Student: The target is an SCP2 domain-containing protein from Alphaproteobacteria.

Target sequence: MTFEDLSPQQLLSALATYLEKEVSGASPIGAILKFEYPDGGWLVIDGTGSTNRISQKDEDADCVVSLPLETHAQMLRFELDQTTAFREGRMRIKGNIAVALRLAPLISKAFRIPGEDA

Starting minibinder: MKMTKEEAKEFAKKFIKIAEKHPNDSDLILTAFFASNDVIRGVAEIDRDEARKLALIAIDFFEKQ

The predicted pose of the binder on its target:
Amino acid sequence: MTFEDLSPQQLLSALATYLEKEVSGASPIGAILKFEYPDGGWLVIDGTGSTNRISQKDEDADCVVSLPLETHAQMLRFELDQTTAFREGRMRIKGNIAVALRLAPLISKAFRIPGEDA
Amino acid sequence: MKMTKEEAKEFAKKFIKIAEKHPNDSDLILTAFFASNDVIRGVAEIDRDEARKLALIAIDFFEKQ
């Protein structure tokens, strides 16, 4: 089973769990970063409090990154560079783009799902 | 072998220097921005504290654009 076998809702949930684990216990990013997906859904990292909090609700944010959910999964698996996704027109960013740089050092392990080796 | 911390710093500095020379080229600035994110993520696999320091340098530059 690969992440491509998951429904969009299953993949979104898996990414939310992954991101929460990566940012849990880390210093807050000091702003609100939202990922919005054309096929529906959102992942919001609210780093304005004492911790980073993940939600799947459409909220106002300081920085918004728009990309397909599967593209985001590929990037978080370290299989697709952000530069490549941008240059190919697969990703857009608006607002305070420096906010996204606060997330980058927190992402140290590749996104994986159960059963990938089988 | 993966990129060393010194190689990552030099790579990021090159992107920033190119972007500084072309302040009105939004496409180049965003390309340099995403390239900086890619470098920082790569360093975070090895040394999370150093990745944080690199991120602060990049943030200082890109907040001024």

All structures and binding outcomes here are predicted from modeled complexes, not measured. What does p.Ala55Val do?

Tutor: It gives a much poorer predicted binder. Ala55, on binder helix 3, rests against target Pro105; with valine, no reliable complex emerges. The spot may be too tight for a branched side chain.

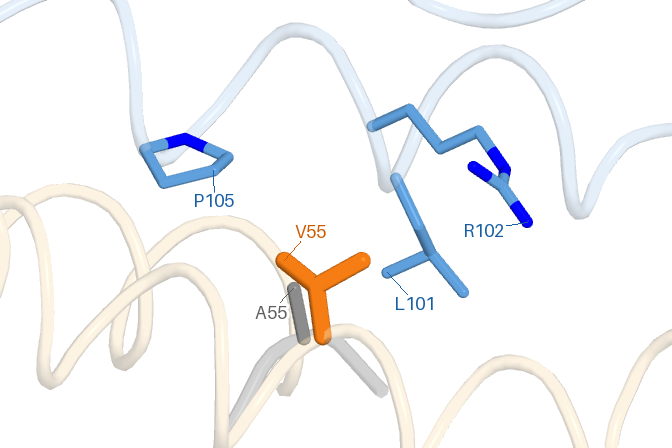
p.Ala55Val near target Leu101, Arg102 and Pro105, with the old side chain gray, the new orange and target residues blue. Dashes in these pictures mark polar contacts in a single prediction; the text follows the consensus of the predictions, so the two can differ.

Student: And p.Phe33Tyr?

Tutor: This variant is a far poorer predicted binder. Phe33, on binder helix 2, touches target Ile93, Ile97 and Leu101. Adding a hydroxyl leaves the binder's placement uncertain, perhaps because the lengthened side chain lacks room.

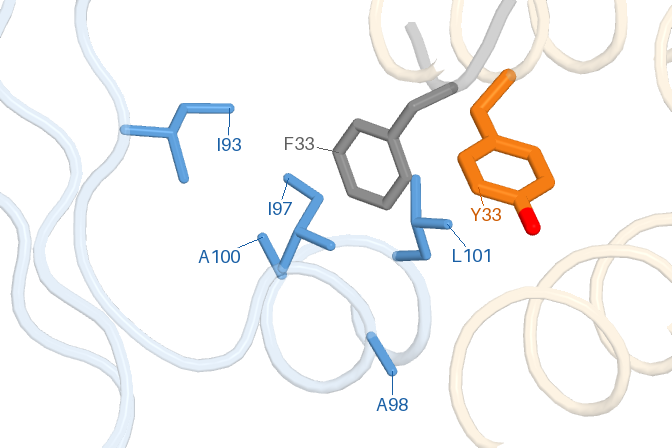
p.Phe33Tyr beside target Ile93, Ile97 and Leu101.

Student: What about p.Ile59Leu?

Tutor: The result is a poorer predicted binder. Leucine keeps isoleucine's contacts with target Leu101 and Arg102 and adds Ala98. Despite new packing elsewhere, binder Arg48 loses contacts with target Glu22 and Leu106, and binder Ala51 leaves target Pro105, suggesting an unfavorable shift.

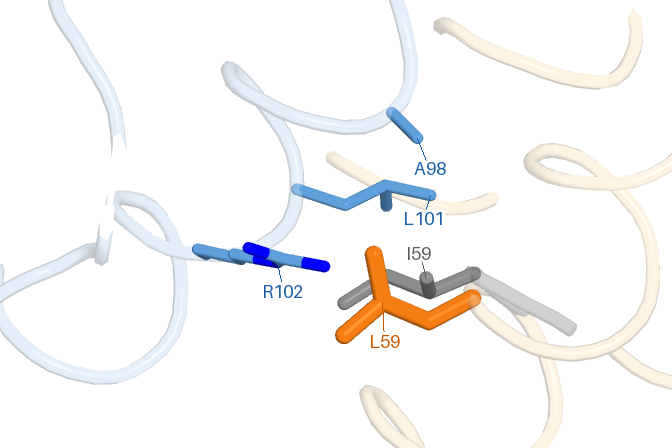
p.Ile59Leu with target Ala98, Leu101 and Arg102.

Student: How does p.Phe34Ile with p.Arg48Met fare?

Tutor: It is a much poorer predicted binder, with no dependable pose. Binder Phe34 ordinarily nestles among target Gln82, Phe86, Met91 and Ile93, while binder Arg48 hydrogen-bonds to the target backbone. Losing either the ring or those bonds could be responsible.

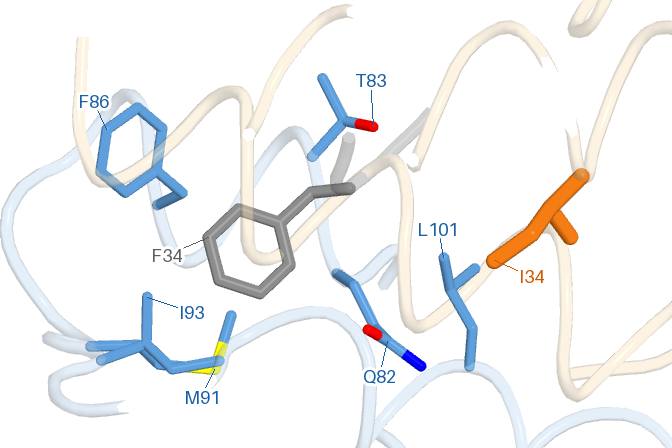
p.Phe34Ile overlaid on the earlier pose, near target Phe86, Met91 and Ile93.

Student: And p.Leu30Ile with p.Glu63Asp?

Tutor: Together they make a far poorer predicted binder. Binder Leu30 and Glu63 meet target Phe86 and Ala98, respectively, but the variant cannot be placed reliably. The contacts do not reveal which substitution matters.

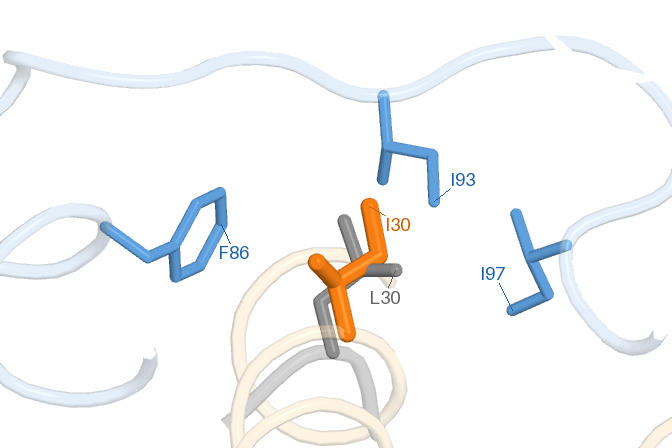
p.Leu30Ile near target Phe86, Ile93 and Ile97.

Student: What happens with p.Arg41Gln and p.Ala44Glu?

Tutor: That is a much poorer predicted binder, lacking a clear pose. Binder Arg41 lies against target Phe78 and Ile107, and binder Ala44 against target Pro105. Glutamine may fall short, or glutamate may crowd the proline with a charge.

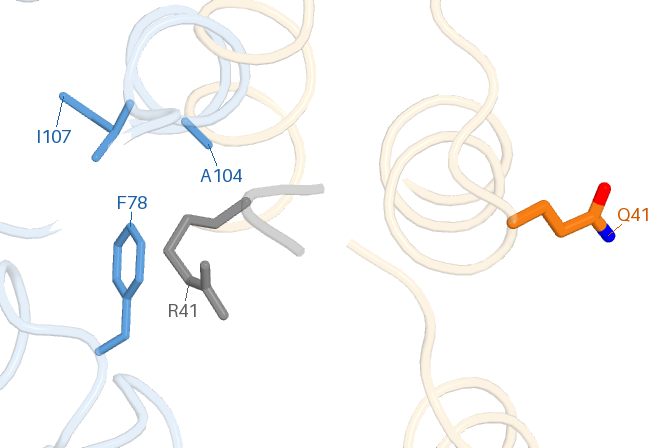
p.Arg41Gln overlaid on the earlier pose, near target Phe78, Ala104 and Ile107.

Student: What about p.Leu30Val with p.Ile59Glu?

Tutor: A far poorer predicted binder results, its position unresolved. Valine shortens the side chain facing target Phe86, while glutamate puts a charge where isoleucine meets target Leu101 and Arg102. Either could weaken the packing.

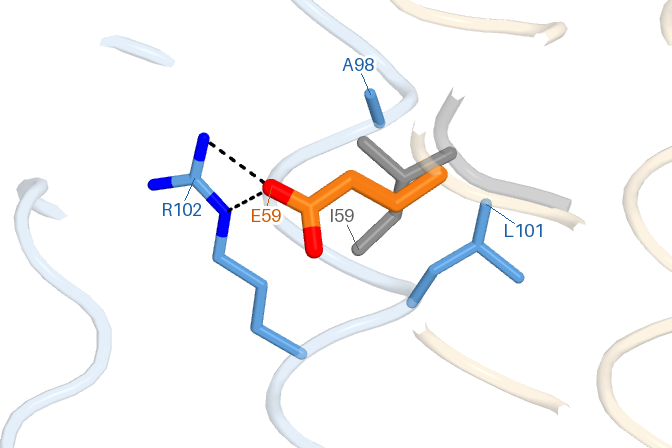
p.Ile59Glu beside target Ala98, Leu101 and Arg102.

Student: And p.Phe33Leu with p.Asn37Ala?

Tutor: This is a poorer predicted binder, without a trustworthy pose. Both original side chains touch target Leu101, and the asparagine also meets target Gln82. Shrinking both may remove too much contact, though their effects cannot be separated.

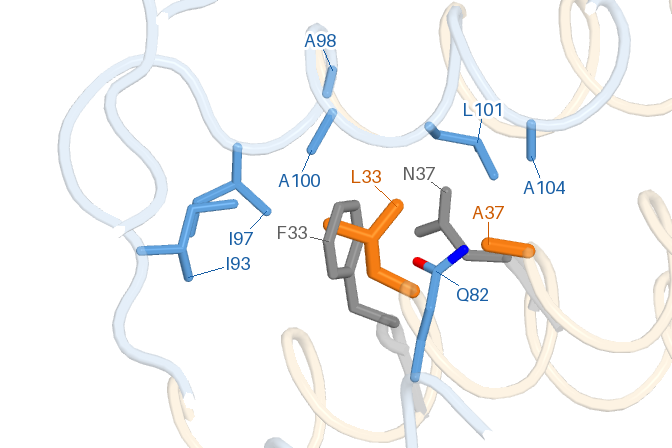
p.Phe33Leu and p.Asn37Ala near target Gln82, Ile97 and Leu101.

Student: How about p.Phe34Thr with p.Ala35Leu?

Tutor: The pair yields a much poorer predicted binder and no convincing complex. Both original residues hydrogen-bond through their backbones to target Thr83. Threonine probably underfills the ring's space, and leucine might crowd those bonds.

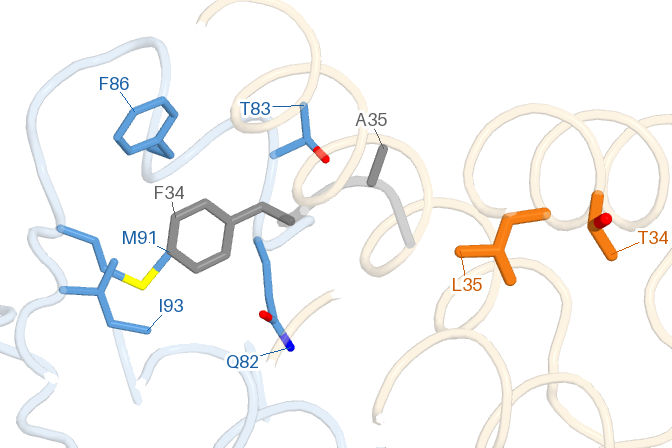
p.Phe34Thr and p.Ala35Leu overlaid on the earlier pose, near target Thr83, Phe86 and Met91.

Student: What do p.Phe62Leu and p.Glu63Arg do?

Tutor: They make a far poorer predicted binder, with uncertain placement. Binder Phe62 covers target Leu101, and binder Glu63 touches target Ala98. Leucine may cover less, or arginine may repel nearby target Arg102.

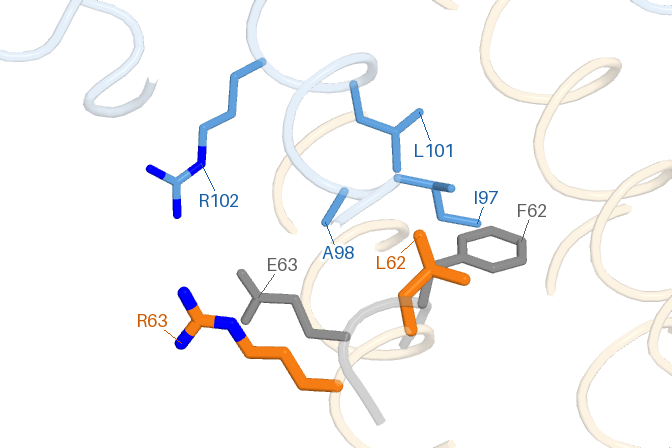
p.Phe62Leu and p.Glu63Arg with target Ala98, Leu101 and Arg102.

Student: And p.Phe33Asn?

Tutor: It is a better predicted binder and becomes the working design. Asparagine gives up target Ile93 but keeps Ile97 and Leu101, adding a hydrogen bond to Ile97's backbone. Binder Asn37 gains hydrogen bonds to target Gln82 and the Ala100 backbone. These gains plausibly outweigh contacts lost at binder Arg48 and Ala58.

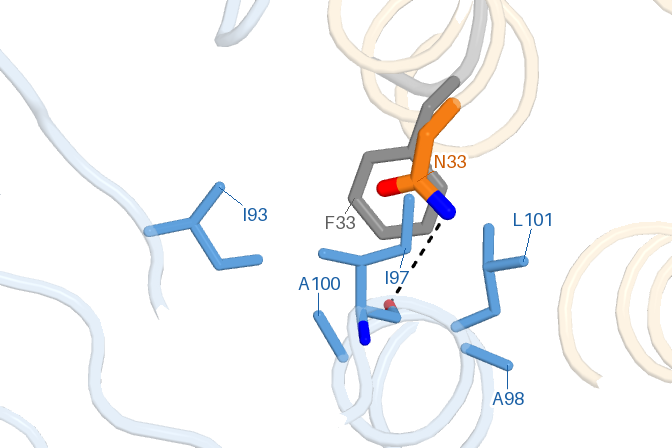
p.Phe33Asn near target Ile97, Ala100 and Leu101.

Student: What about p.Ser36Tyr?

Tutor: Against the new working design, it is a much poorer predicted binder. Binder Ser36 only grazes target Leu101, yet tyrosine leaves no reliable pose. A bulky ring probably cannot fit there.

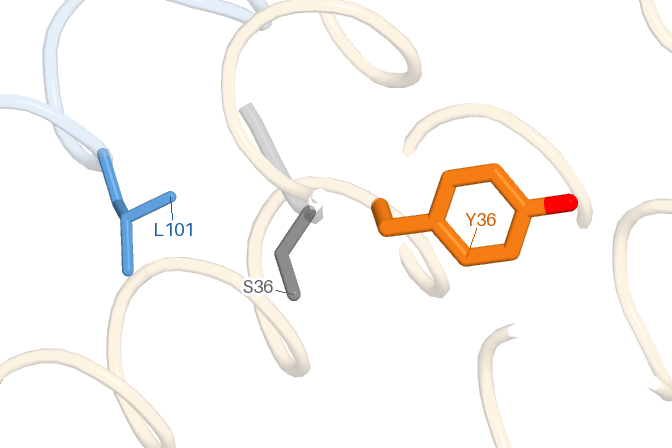
p.Ser36Tyr overlaid on the earlier pose, beside target Leu101.

Student: And p.Phe62Val with p.Glu63Asn?

Tutor: This variant is a far poorer predicted binder. In the working design, Phe62 touches target Ala98 and Leu101, and Glu63 forms a salt bridge with target Arg102. Neither replacement keeps steady contact. Distant bonds to target Arg87 and Thr83 also disappear, suggesting that this end of helix 3 steadies the wider interface.

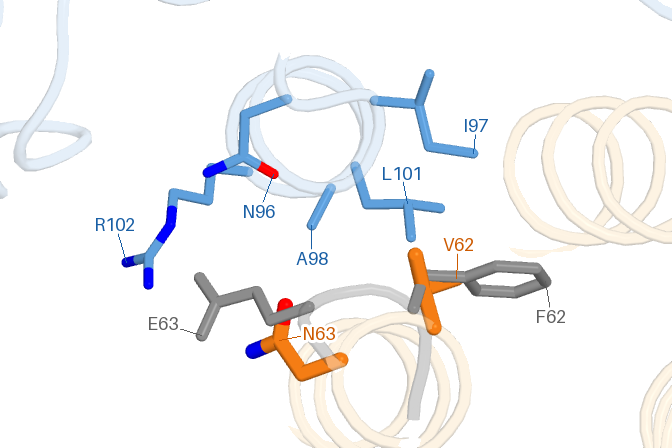
p.Phe62Val and p.Glu63Asn near target Ala98, Leu101 and Arg102.

Student: How does p.Ala58Glu with p.Phe62Tyr fare?

Tutor: It is a much poorer predicted binder that cannot be confidently positioned. Binder Ala58 just brushes target Leu101, which the phenylalanine also contacts. Both replacements add bulk and polarity, which may suit this nonpolar patch badly.

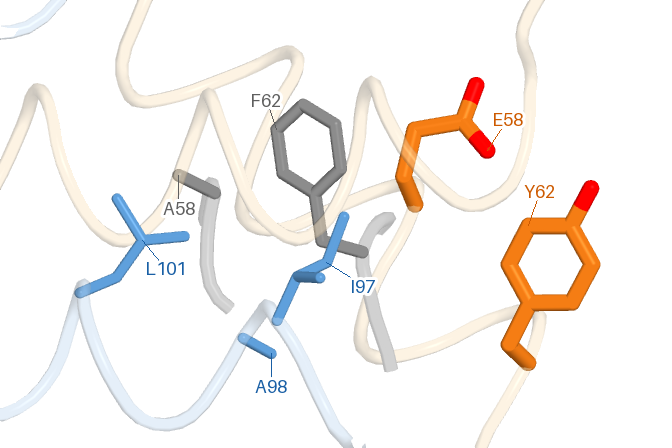
p.Ala58Glu and p.Phe62Tyr overlaid on the earlier pose, near target Ile97, Ala98 and Leu101.

Student: What about p.Ala35Gln with p.Arg41Lys?

Tutor: They produce a far poorer predicted binder, with no settled pose. Glutamine may crowd target Thr83. Lysine preserves the charge but lacks arginine's flat end group, which might matter against target Phe78 and Ile107.

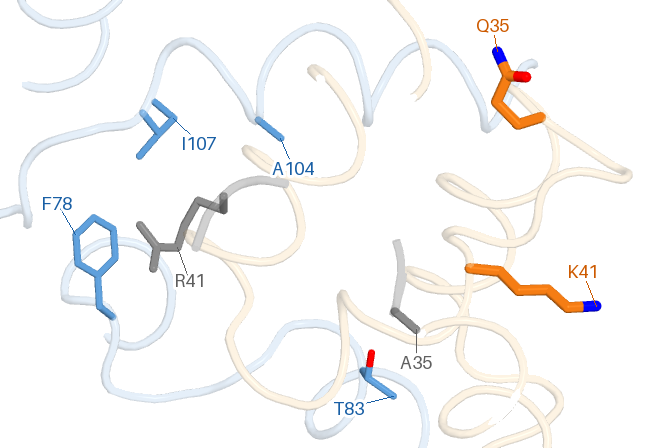
p.Ala35Gln and p.Arg41Lys overlaid on the earlier pose, near target Phe78, Thr83 and Ile107.

Student: And p.Leu30Ile with p.Asn33Met?

Tutor: This is a better predicted binder, and both substitutions carry forward. Isoleucine keeps target Phe86 and Ile93 but loses Ile97. Methionine gives up asparagine's hydrogen bond while extending the packing on target Ile97 and Leu101 to Ala100. Its flexible chain may suit that nonpolar surface, but neither substitution can take sole credit. Evidently, p.Leu30Ile is acceptable in this context.

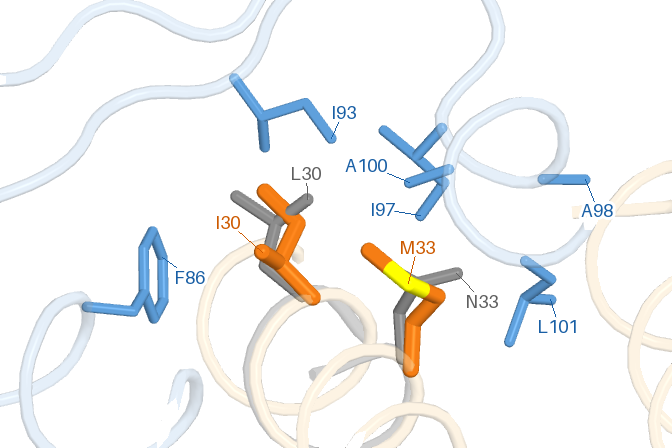
p.Leu30Ile and p.Asn33Met with target Phe86, Ile93, Ile97 and Leu101.

Student: What do p.Ala12Gln and p.Asp38Asn do?

Tutor: They give a better predicted binder, now the working design. Binder position 12 has no steady target contact before or after. Binder Asp38 hydrogen-bonds to target Gln82 and Thr83 but sits near the negative target Asp81; neutral asparagine instead hydrogen-bonds to Asp81. Binder Arg41 also gains a bond to the backbone of target Met75. Relieved repulsion is a plausible explanation, although no variant isolates it.

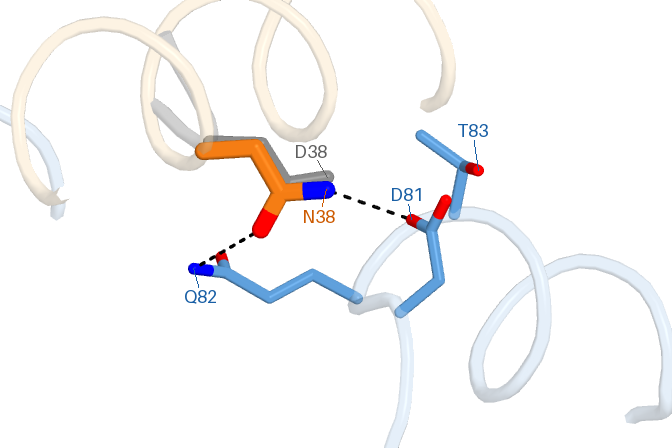
p.Asp38Asn beside target Asp81, Gln82 and Thr83.

Student: How about p.Arg41Leu with p.Ile46Val?

Tutor: The outcome is a much poorer predicted binder, without a reliable complex. Binder Arg41 hydrogen-bonds to the backbones of target Met75 and Leu76, which leucine's side chain cannot do. Binder Ile46 has no steady target contact, though changing it could affect the fold.

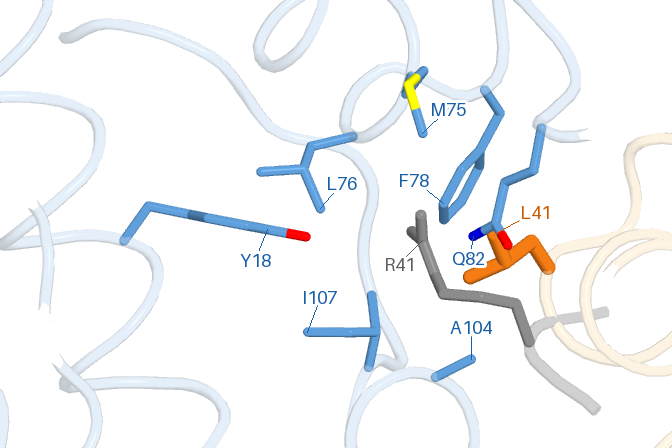
p.Arg41Leu near target Met75, Leu76, Phe78 and Ile107.

Student: And p.Asn37Gln?

Tutor: It is a far poorer predicted binder. The longer amide hydrogen-bonds to the backbone of target Ala100 instead of to target Gln82, and binder Arg41 loses both its bonds to the target backbone. One extra methylene apparently disturbs the neighboring network.

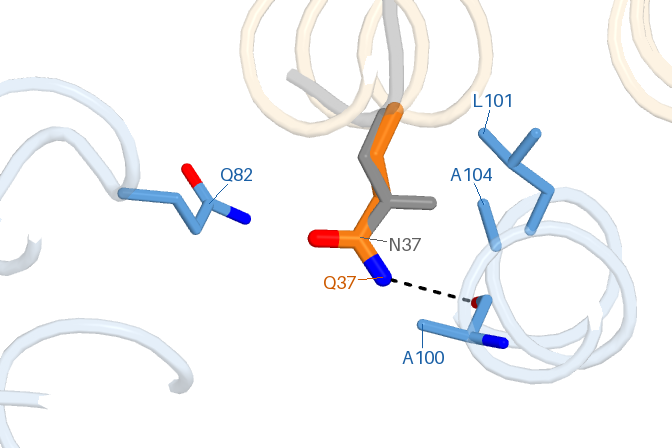
p.Asn37Gln with target Gln82, Ala100 and Leu101.

Student: Which design comes out best overall?

Tutor: The one carrying p.Ala12Gln, p.Leu30Ile, p.Phe33Met and p.Asp38Asn. It is a far better predicted binder than the starting design, with a confidently modeled interface.

Final sequence: MKMTKEEAKEFQKKFIKIAEKHPNDSDLIITAMFASNNVIRGVAEIDRDEARKLALIAIDFFEKQ

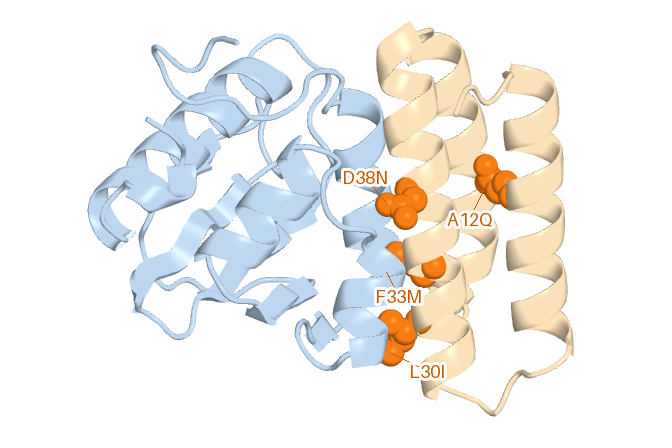
The final complex, with the target pale blue, the binder pale orange and side chains differing from the start as orange spheres.

Student: What does this target want from a binder?

Tutor: The predictions favor close nonpolar packing from helices 2 and 3. Binder Ile30 and aromatic Phe34 cover target Phe86 and Ile93. Binder Met33, Ile59 and Phe62 surround target Leu101, while binder Ile40 and the small Ala44, Ala51 and Ala55 meet target Pro105.

The favored polar groups have matching reach and charge: binder Thr31 for target Arg87, binder Asn37 for target Gln82, neutral binder Asn38 for target Asp81, binder Arg41 for the target backbone, and binder Glu63 for target Arg102.

In the binder, the predictions argue against tyrosine at 33, added bulk at 36 or 55, a longer amide at 37 and leucine at 59. Replacing Phe34, Arg41 or Phe62 also looks costly, though that evidence comes only from paired substitutions.